The target is the sensor of ECF-type sigma factor from Flavobacteriaceae.

Target sequence: MKKIILILVLFMSFSISAQHKNRERIKSLKVSFITDKLDLTEQEAQQFWPVYNAYEKQYYAIRYIESKEIRKEIRESIDTLNDKKANTLLARLEKAEIDKHNAKMEFSKQLTKILSPKKIILLKIAEADFKRKMLEEYKKRKKEDHK

Starting minibinder: SGQTVPELVTEFNELAAKLDTAGGDEYDRALKRFSEVAQELIDVDDDDDDDAFYAMFQKAFAPQ

Folding the sequences together gives this model.
């Protein structure tokens, strides 16, 4: 009994570690891709990446609350929802949108202190191009799986 | 497009799940639609779709 539980814990720990390595690899690919596409100088990269990473973390936190808490509650309670609770949920949705907007505005303001306007436009292009590159790799693997 | 970002994300996730079970012509149609939805999400340039793309990225670069 204890040996089986220990084996299961070790297996779960190994799986979690593999997931962390894969996420770090994807992030490293994104960093390399964007740094190259924007031709970031060393000084620009040192200022840019902490700001970019902080924005992504902040925006993710807002989306998590919106999707996993607010929208989840709406789906689970829709059939029994009264007006008071509905108004509270609507206010929480509105706050999430305001918070996302404010995060984007602050990020944009910080970028203008670090990058030229051309490189800021290139960032938008590079982010879309990175997603397209990853989509093509996904499609390639899906076709290989179903020859 | 006439679809909102939440609607596109919902369809994206449903198609990803369908690709795991479908075969033959259904698989080919699902993959084509999946690519179209993904391209539209990329073109909208909205950070709200990032979680769906991260799930796809995990699959694309999963270890052997």
């Amino acid at each position: 009994m204890k040996k089986i539980i220990l084996i299961l814990v070790l297996f779960m720990s190994f799986s979690i570690s593999a997931q962390h390595k894969n996420r770090e690899r994807i992030k490293s690919l994104k960093v390399s891709f964007i740094t190259d596409k924007l031709d970031l100088t060393e000084q620009e990269a040192q200022q840019f990446w902490p700001v970019y990473n902080a924005y992504e973390k902040q925006y993710y936190a807002i989306r998590y609350i919106e999707s996993k808490e607010i929208r989840k509650e709406i789906r689970e309670s829709i059939d029994t929802l009264n007006d008071k609770k509905a108004n509270t949920l609507l206010a929480r949705l509105e706050k999430a949108e305001i918070d996302k907007h404010n995060a984007k505005m602050e990020f944009s303001k910080q970028l203008t202190k670090i990058l030229s306007p051309k490189k800021i436009i290139l960032l938008k292009i590079a982010e879309a191009d990175f997603k397209r590159k990853m989509l093509e790799e996904y499609k390639k693997r899906k076709k290989e799986d179903h020859k | 497009s006439g679809q909102t970002v939440p609607e596109l994300v919902t369809e994206f996730n449903e198609l990803a799940a369908k690709l795991d079970t479908a075969g033959g012509d259904e698989y080919d149609r699902a993959l084509k639609r999946f690519s179209e939805v993904a391209q539209e999400l990329i073109d909208v340039d909205d950070d709200d779709d990032d979680d769906a793309f991260y799930a796809m990225f995990q699959k694309a670069f999963a270890p052997q």

All structures and outcomes here are computed predictions, not bench measurements.

## Round 1: position 58

Changing the binder's Gln58 to His is expected to reduce affinity, so the starting design remains the current lead. This helix 3 residue still rests on target Ile26 and now also meets Arg23. Elsewhere, binder Asp49 loses its salt bridge to target Lys131, and Asp47 its backbone hydrogen bond with target Arg63. Those losses may outweigh the added packing.

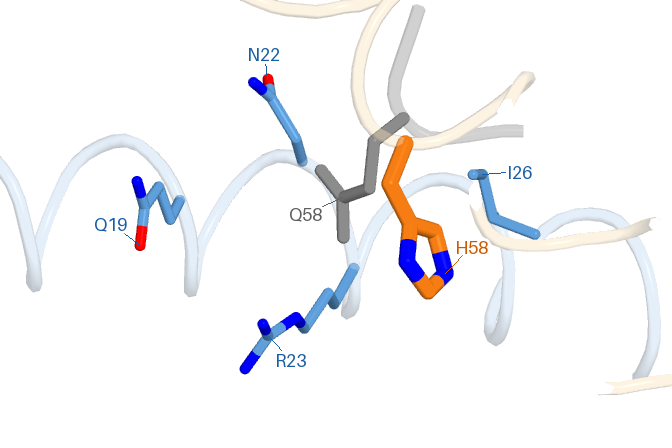
Gln58 to His, with the old side chain gray, the new one orange, and target Gln19, Asn22, Arg23 and Ile26 blue. These views use one predicted model apiece and draw its polar contacts as dashes; the description keeps to bonds found in a majority of the models.

## Round 2: positions 56 and 61

Met56 to Phe and Phe61 to Ala, both in helix 3, leave predicted affinity about the same and are not kept. Phe56 holds target Tyr138 but lets go of Leu135, while Ala61 gives up the ring's packing against target Leu29, Met134 and Glu137. New contacts from binder Tyr54 to target Phe130 and Lys131 may compensate.

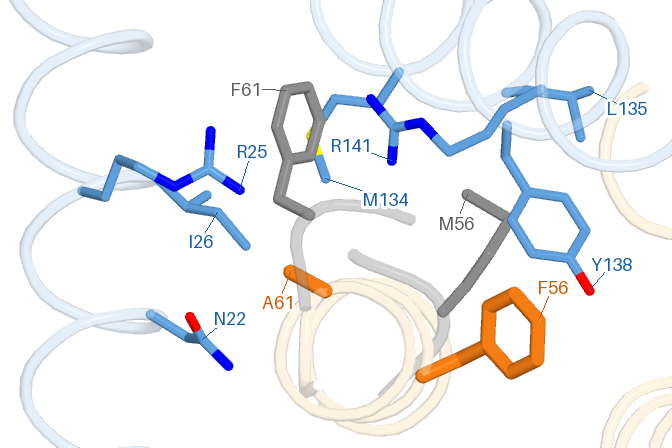
Met56 to Phe and Phe61 to Ala, with target residues including Arg25, Met134, Leu135 and Tyr138.

## Round 3: positions 16 and 61

Pairing Ala16 to Leu with Phe61 to Ala is expected to reduce affinity sharply, and the current lead stands. Position 16, in helix 1, only grazes target Tyr138 with either side chain. Ala61 again sheds the ring's contacts, and binder Phe57 leaves target Ile26 and Phe130. Since Ala61 is tolerated in round 2, the leucine or the combination may be responsible, though the contacts at 16 do not show how.

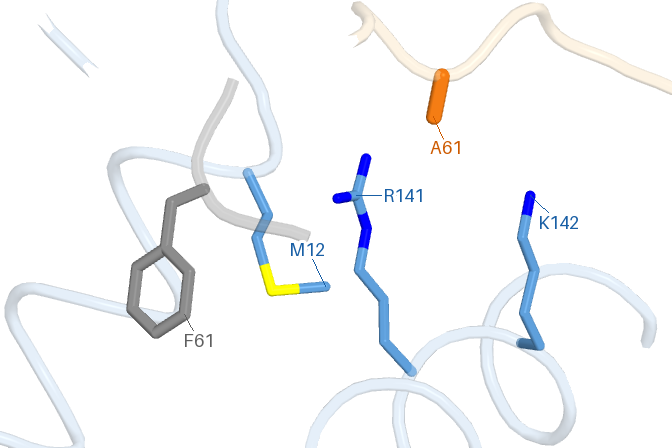
Phe61 to Ala, with the old binder laid onto the new pose beside target Met12, Arg141 and Lys142.

## Round 4: position 27

Tyr27 to Phe, in helix 2, is expected to enhance affinity, and this variant becomes the current lead. Removing the hydroxyl costs a hydrogen bond to the backbone of target Lys142, but the ring still lies against Lys142 and His146. Packing seems to be what counts here, perhaps because the hydrogen bond does not repay the cost of stripping water from the hydroxyl.

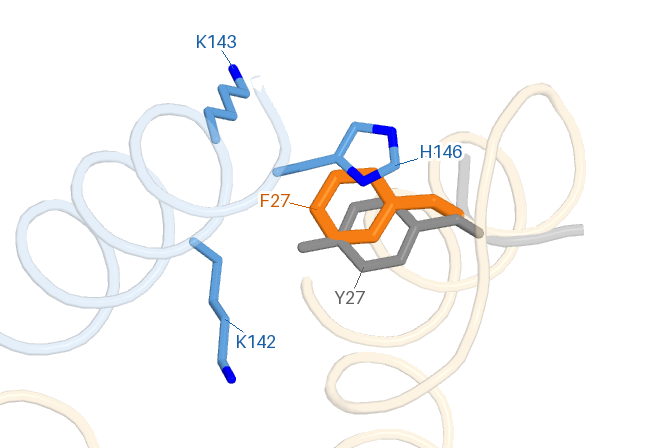
Tyr27 to Phe beside target Lys142, Lys143 and His146.

## Round 5: positions 48 and 56

With Asp48 to Tyr and Met56 to Ile, expected affinity hardly moves, and neither edit is retained. Early in helix 3, Asp48 hydrogen bonds to target Tyr59 and pairs with Lys100, whereas the tyrosine merely brushes Arg63. Ile56 keeps only target Tyr138. Removing a negative charge near target Glu97 may offset the lost bonds.

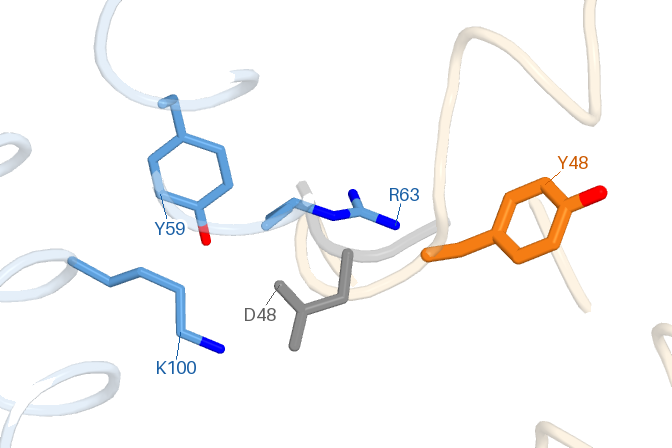
Asp48 to Tyr with target Tyr59, Arg63 and Lys100.

## Round 6: positions 42 and 50

Ile42 to Thr plus Asp50 to His is expected to reduce affinity greatly, so both are dropped. In the current lead, Ile42 on helix 2 sits against target Ala128, Lys131 and Arg132, and Asp50 on helix 3 forms a salt bridge with that lysine. The variant cannot be placed reliably, leaving its contacts unknown. Disturbing two partners of Lys131 at once is a plausible cause.

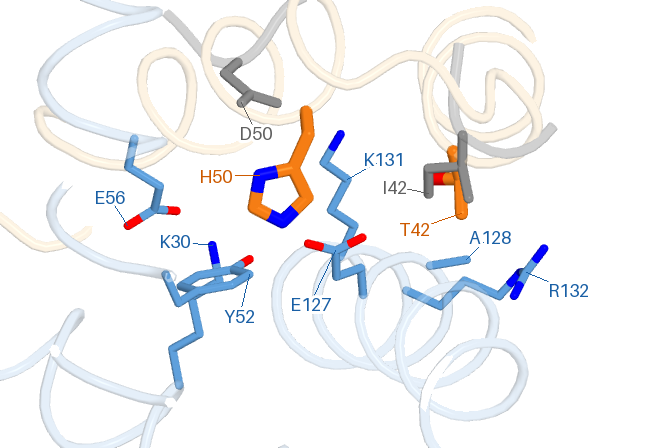
Ile42 to Thr and Asp50 to His, laid onto the earlier pose, with target residues including Ala128, Lys131 and Arg132.

## Round 7: positions 34 and 38

Phe34 to Leu and Ala38 to Leu, a turn apart on helix 2, bring a large predicted drop in affinity and are discarded. Leu34 reaches target Tyr138 but no longer Leu135, while Leu38 touches Leu135 as the alanine does. Binder Ser35 also loses its hydrogen bond to target Lys139. A large ring beside a small residue may fit this surface better than two medium side chains.

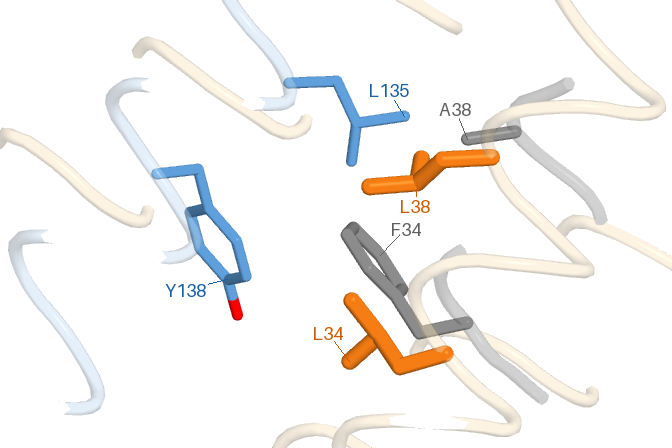
Phe34 to Leu and Ala38 to Leu facing target Leu135 and Tyr138.

## Round 8: positions 47 and 53

Together, Asp47 to Trp and Phe53 to Arg in helix 3 are expected to reduce affinity, leaving the current lead in place. Trp47 trades contacts with target Tyr55, Tyr59 and Arg63 for a backbone hydrogen bond with Lys131. Arg53 loses the ring's packing on that lysine, and binder Asp48 and Asp49 lose their salt bridges. Making this stretch less negative probably suits the basic target surface poorly.

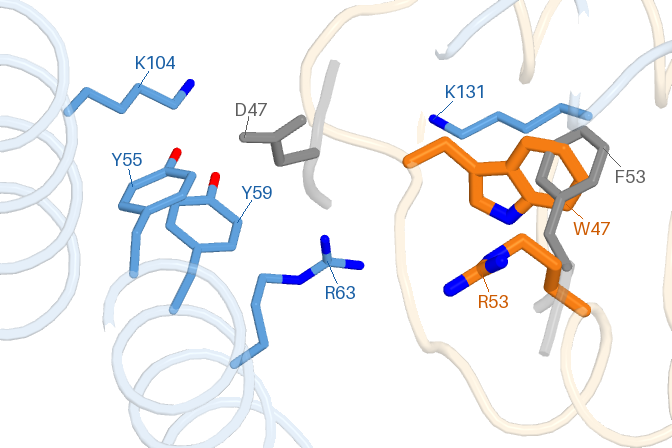
Asp47 to Trp and Phe53 to Arg with target Tyr55, Tyr59, Arg63, Lys104 and Lys131.

## Round 9: positions 61 and 63

At the end of helix 3, Phe61 to Met and Pro63 to Leu are expected to enhance affinity, and both join the current lead. Met61 settles against target Asn22, Arg25 and Ile26, leaving the ring's contacts with Met134 and Arg141. Where proline has no stable contact, Leu63 lies along target Arg141, Lys142 and Asp145. Leucine can pack on the carbon stems of charged residues and suits a helix better, though either edit could supply the gain.

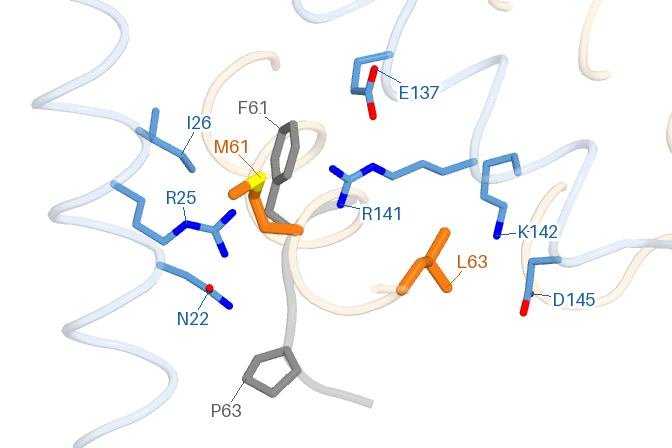
Phe61 to Met and Pro63 to Leu, with target residues including Asn22, Arg25, Ile26, Arg141, Lys142 and Asp145.

## Round 10: positions 48 and 56

Asp48 to Phe with Met56 to Tyr is predicted to reduce affinity and is set aside. Phe48 forfeits the bonds to target Tyr59 and Lys100. Tyr56 keeps target Tyr138 but loses Met134 and Leu135, and binder Leu63 comes off target Arg141. Similar edits are neutral in round 5, so the cost may depend on these particular rings or on the changed helix end.

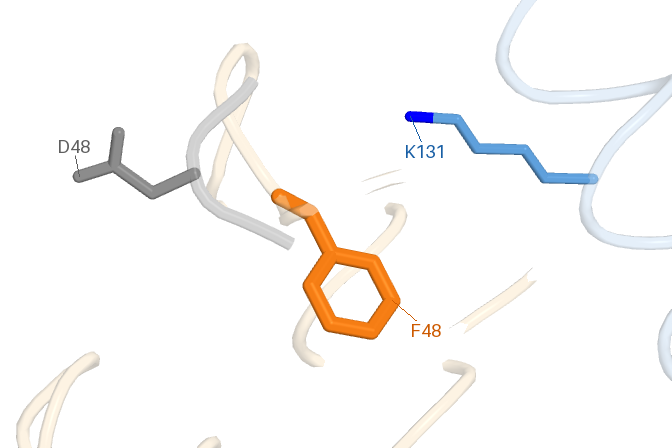
Asp48 to Phe near target Lys131, with the old binder laid onto the new pose.

## Round 11: positions 45 and 54

Asp45 to Tyr and Tyr54 to Ile are expected to reduce affinity substantially, and neither goes forward. Loop position 45 goes from no lasting contact to skimming target Lys131. On helix 3, residue 54 leaves target Arg23 and Ile26 for Met134, and the binder shifts on the target. The Tyr54 ring may help set the pose, but the loop edit could also move it.

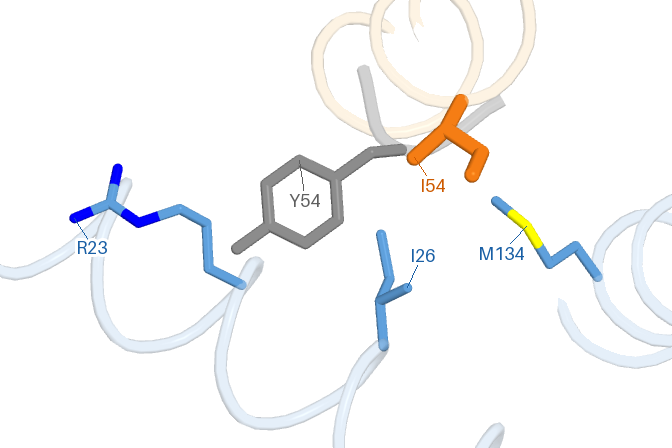
Tyr54 to Ile with target Arg23, Ile26 and Met134.

## Round 12: positions 49 and 57

Combining Asp49 to Val with Phe57 to Glu in helix 3 is expected to enhance affinity, so the current lead takes both. Val49 gives up the salt bridge to target Lys131, while Glu57 keeps the ring's contacts with target Ile26 and Met134 but not Glu137. These local changes do not explain the gain. It may come from adjustments elsewhere: binder Leu31 now meets target Lys139, and Asp47 switches its hydrogen bond from target Tyr55 to Tyr59.

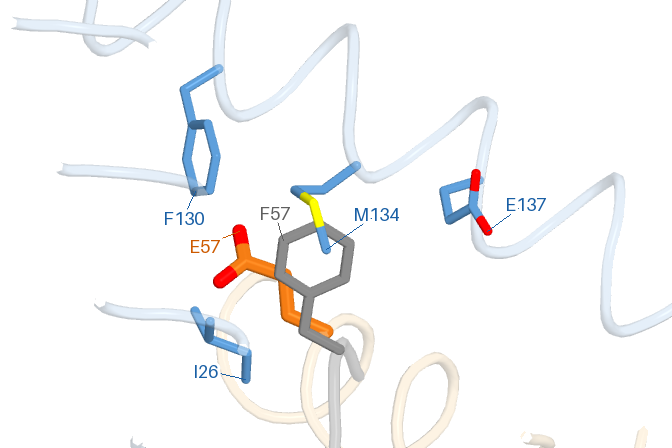
Phe57 to Glu among target Ile26, Phe130, Met134 and Glu137.

## Round 13: positions 43 and 57

Asp43 to Glu and Glu57 to Ala make no appreciable difference to predicted affinity, and the current lead is unchanged. The longer loop acid still pairs with target Arg132, and Ala57 still touches target Ile26 and Met134. This suggests that the acid's length at 43 is flexible and that 57 needs no charge.

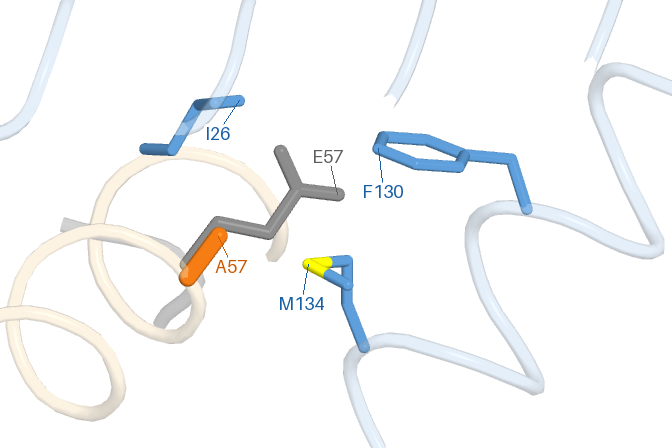
Glu57 to Ala with target Ile26, Phe130 and Met134.

## Round 14: positions 35 and 58

After Ser35 to Asp and Gln58 to Leu, affinity is expected to stay level, so neither is adopted. On helix 2, Asp35 replaces a hydrogen bond to target Lys139 with a salt bridge but sits close to target Glu136, so attraction and repulsion may cancel. Leu58 keeps target Ile26 and adds Asn22 and Arg23, without evident benefit.

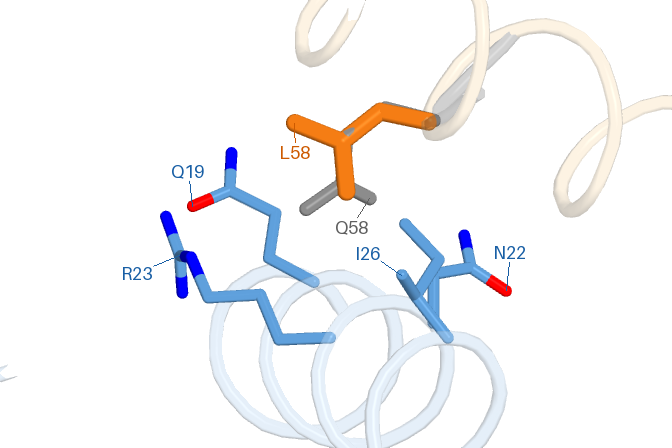
Gln58 to Leu beside target Gln19, Asn22, Arg23 and Ile26.

## Round 15: positions 19 and 47

Leu19 to Asp and Asp47 to Val are expected to reduce affinity severely and are rejected. In the current lead, Leu19 on helix 1 rests on target Tyr138 and Lys142, while Asp47 bonds to target Tyr59 and Lys100. No dependable pose emerges for the variant. Putting charge into a packing site while removing it from a polar site could hurt at either place.

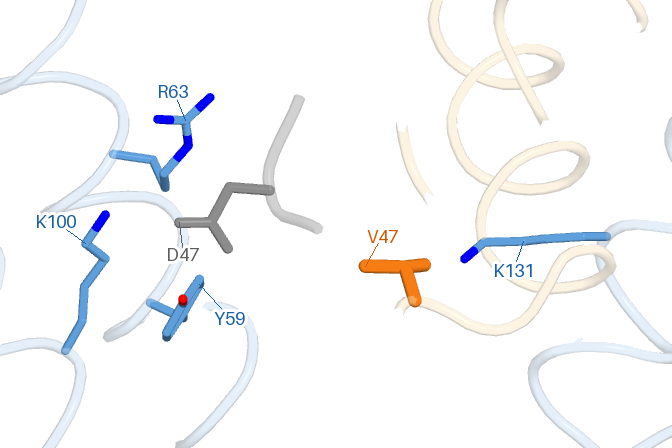
Asp47 to Val, laid onto the earlier pose, with target Tyr59, Arg63, Lys100 and Lys131.

## Round 16: positions 57 and 63

Glu57 to Met and Leu63 to Met give much the same modelled affinity, and the current lead stays. Both keep the existing contacts, with Met57 adding target Phe130 and Lys131 and Met63 adding target Tyr138. The cost of ordering flexible side chains may absorb what the extra packing offers.

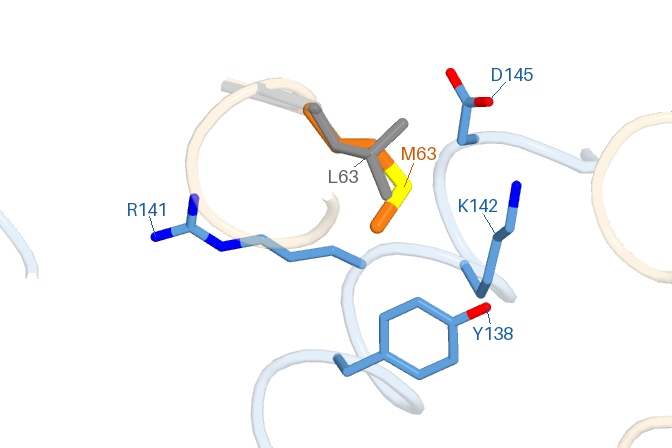
Leu63 to Met with target Tyr138, Arg141, Lys142 and Asp145.

## Round 17: positions 42 and 48

Ile42 to Thr with Asp48 to Glu is predicted to be roughly neutral for affinity and is not carried forward. Thr42 stays against target Lys131 and Arg132 and adds a hydrogen bond to the arginine. Glu48 loses the salt bridge to target Arg63, while binder Asp45 gains one with target Lys104. Tolerance of threonine here points toward His50, or the combination, as the trouble in round 6, although the backgrounds differ.

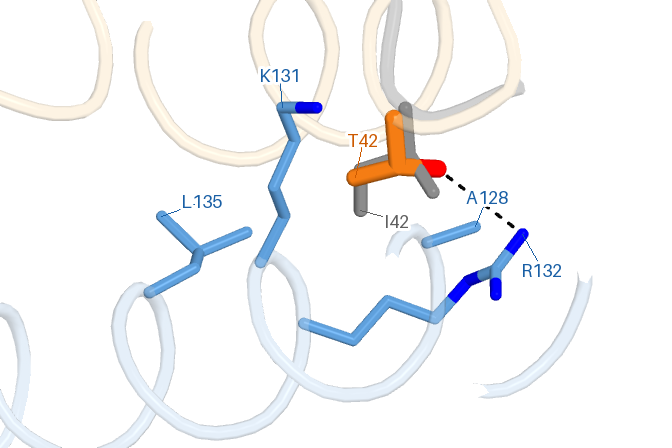
Ile42 to Thr with target Ala128, Lys131, Arg132 and Leu135.

## The resulting design

The best design overall is: SGQTVPELVTEFNELAAKLDTAGGDEFDRALKRFSEVAQELIDVDDDDVDDAFYAMEQKAMALQ

It carries Tyr27 to Phe, Asp49 to Val, Phe57 to Glu, Phe61 to Met and Pro63 to Leu, which together are expected to enhance affinity greatly over the start.

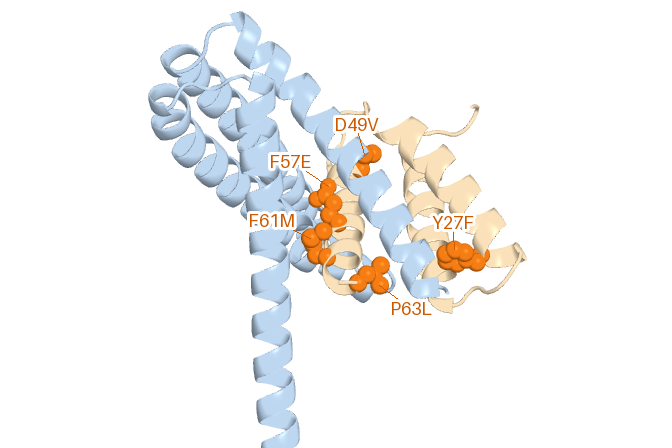
The final complex, with the target pale blue, the binder pale orange and side chains that differ from the start as orange spheres.

## What this target wants

The predictions favor nonpolar packing along the target helix from Met134 to His146, supplied by binder Leu19, Phe27, Leu31, Phe34, a small Ala38, Met56 and leucine or methionine at 63. Binder Tyr54 and Met61 cover the patch around target Ile26. Of the retained edits, only Phe27 is tested alone.

They also favor acids facing the target's basic residues: Asp20 for Lys142, Asp or Glu at 43 for Arg132, Asp47 for Lys100, Asp50 for Lys131 and Asp51 for Arg63. Binder positions 48 and 49 can do without an acid, and 57 accepts varied side chains.

The changes to avoid, mostly inferred from paired edits, are hydrophobic residues at 47, histidine at 50 or 58, charge at 19 or 53, leucines at both 34 and 38, Leu16 with Ala61, Phe48 with Tyr56, and Tyr45 with Ile54. Extra contacts alone do not reliably raise predicted affinity.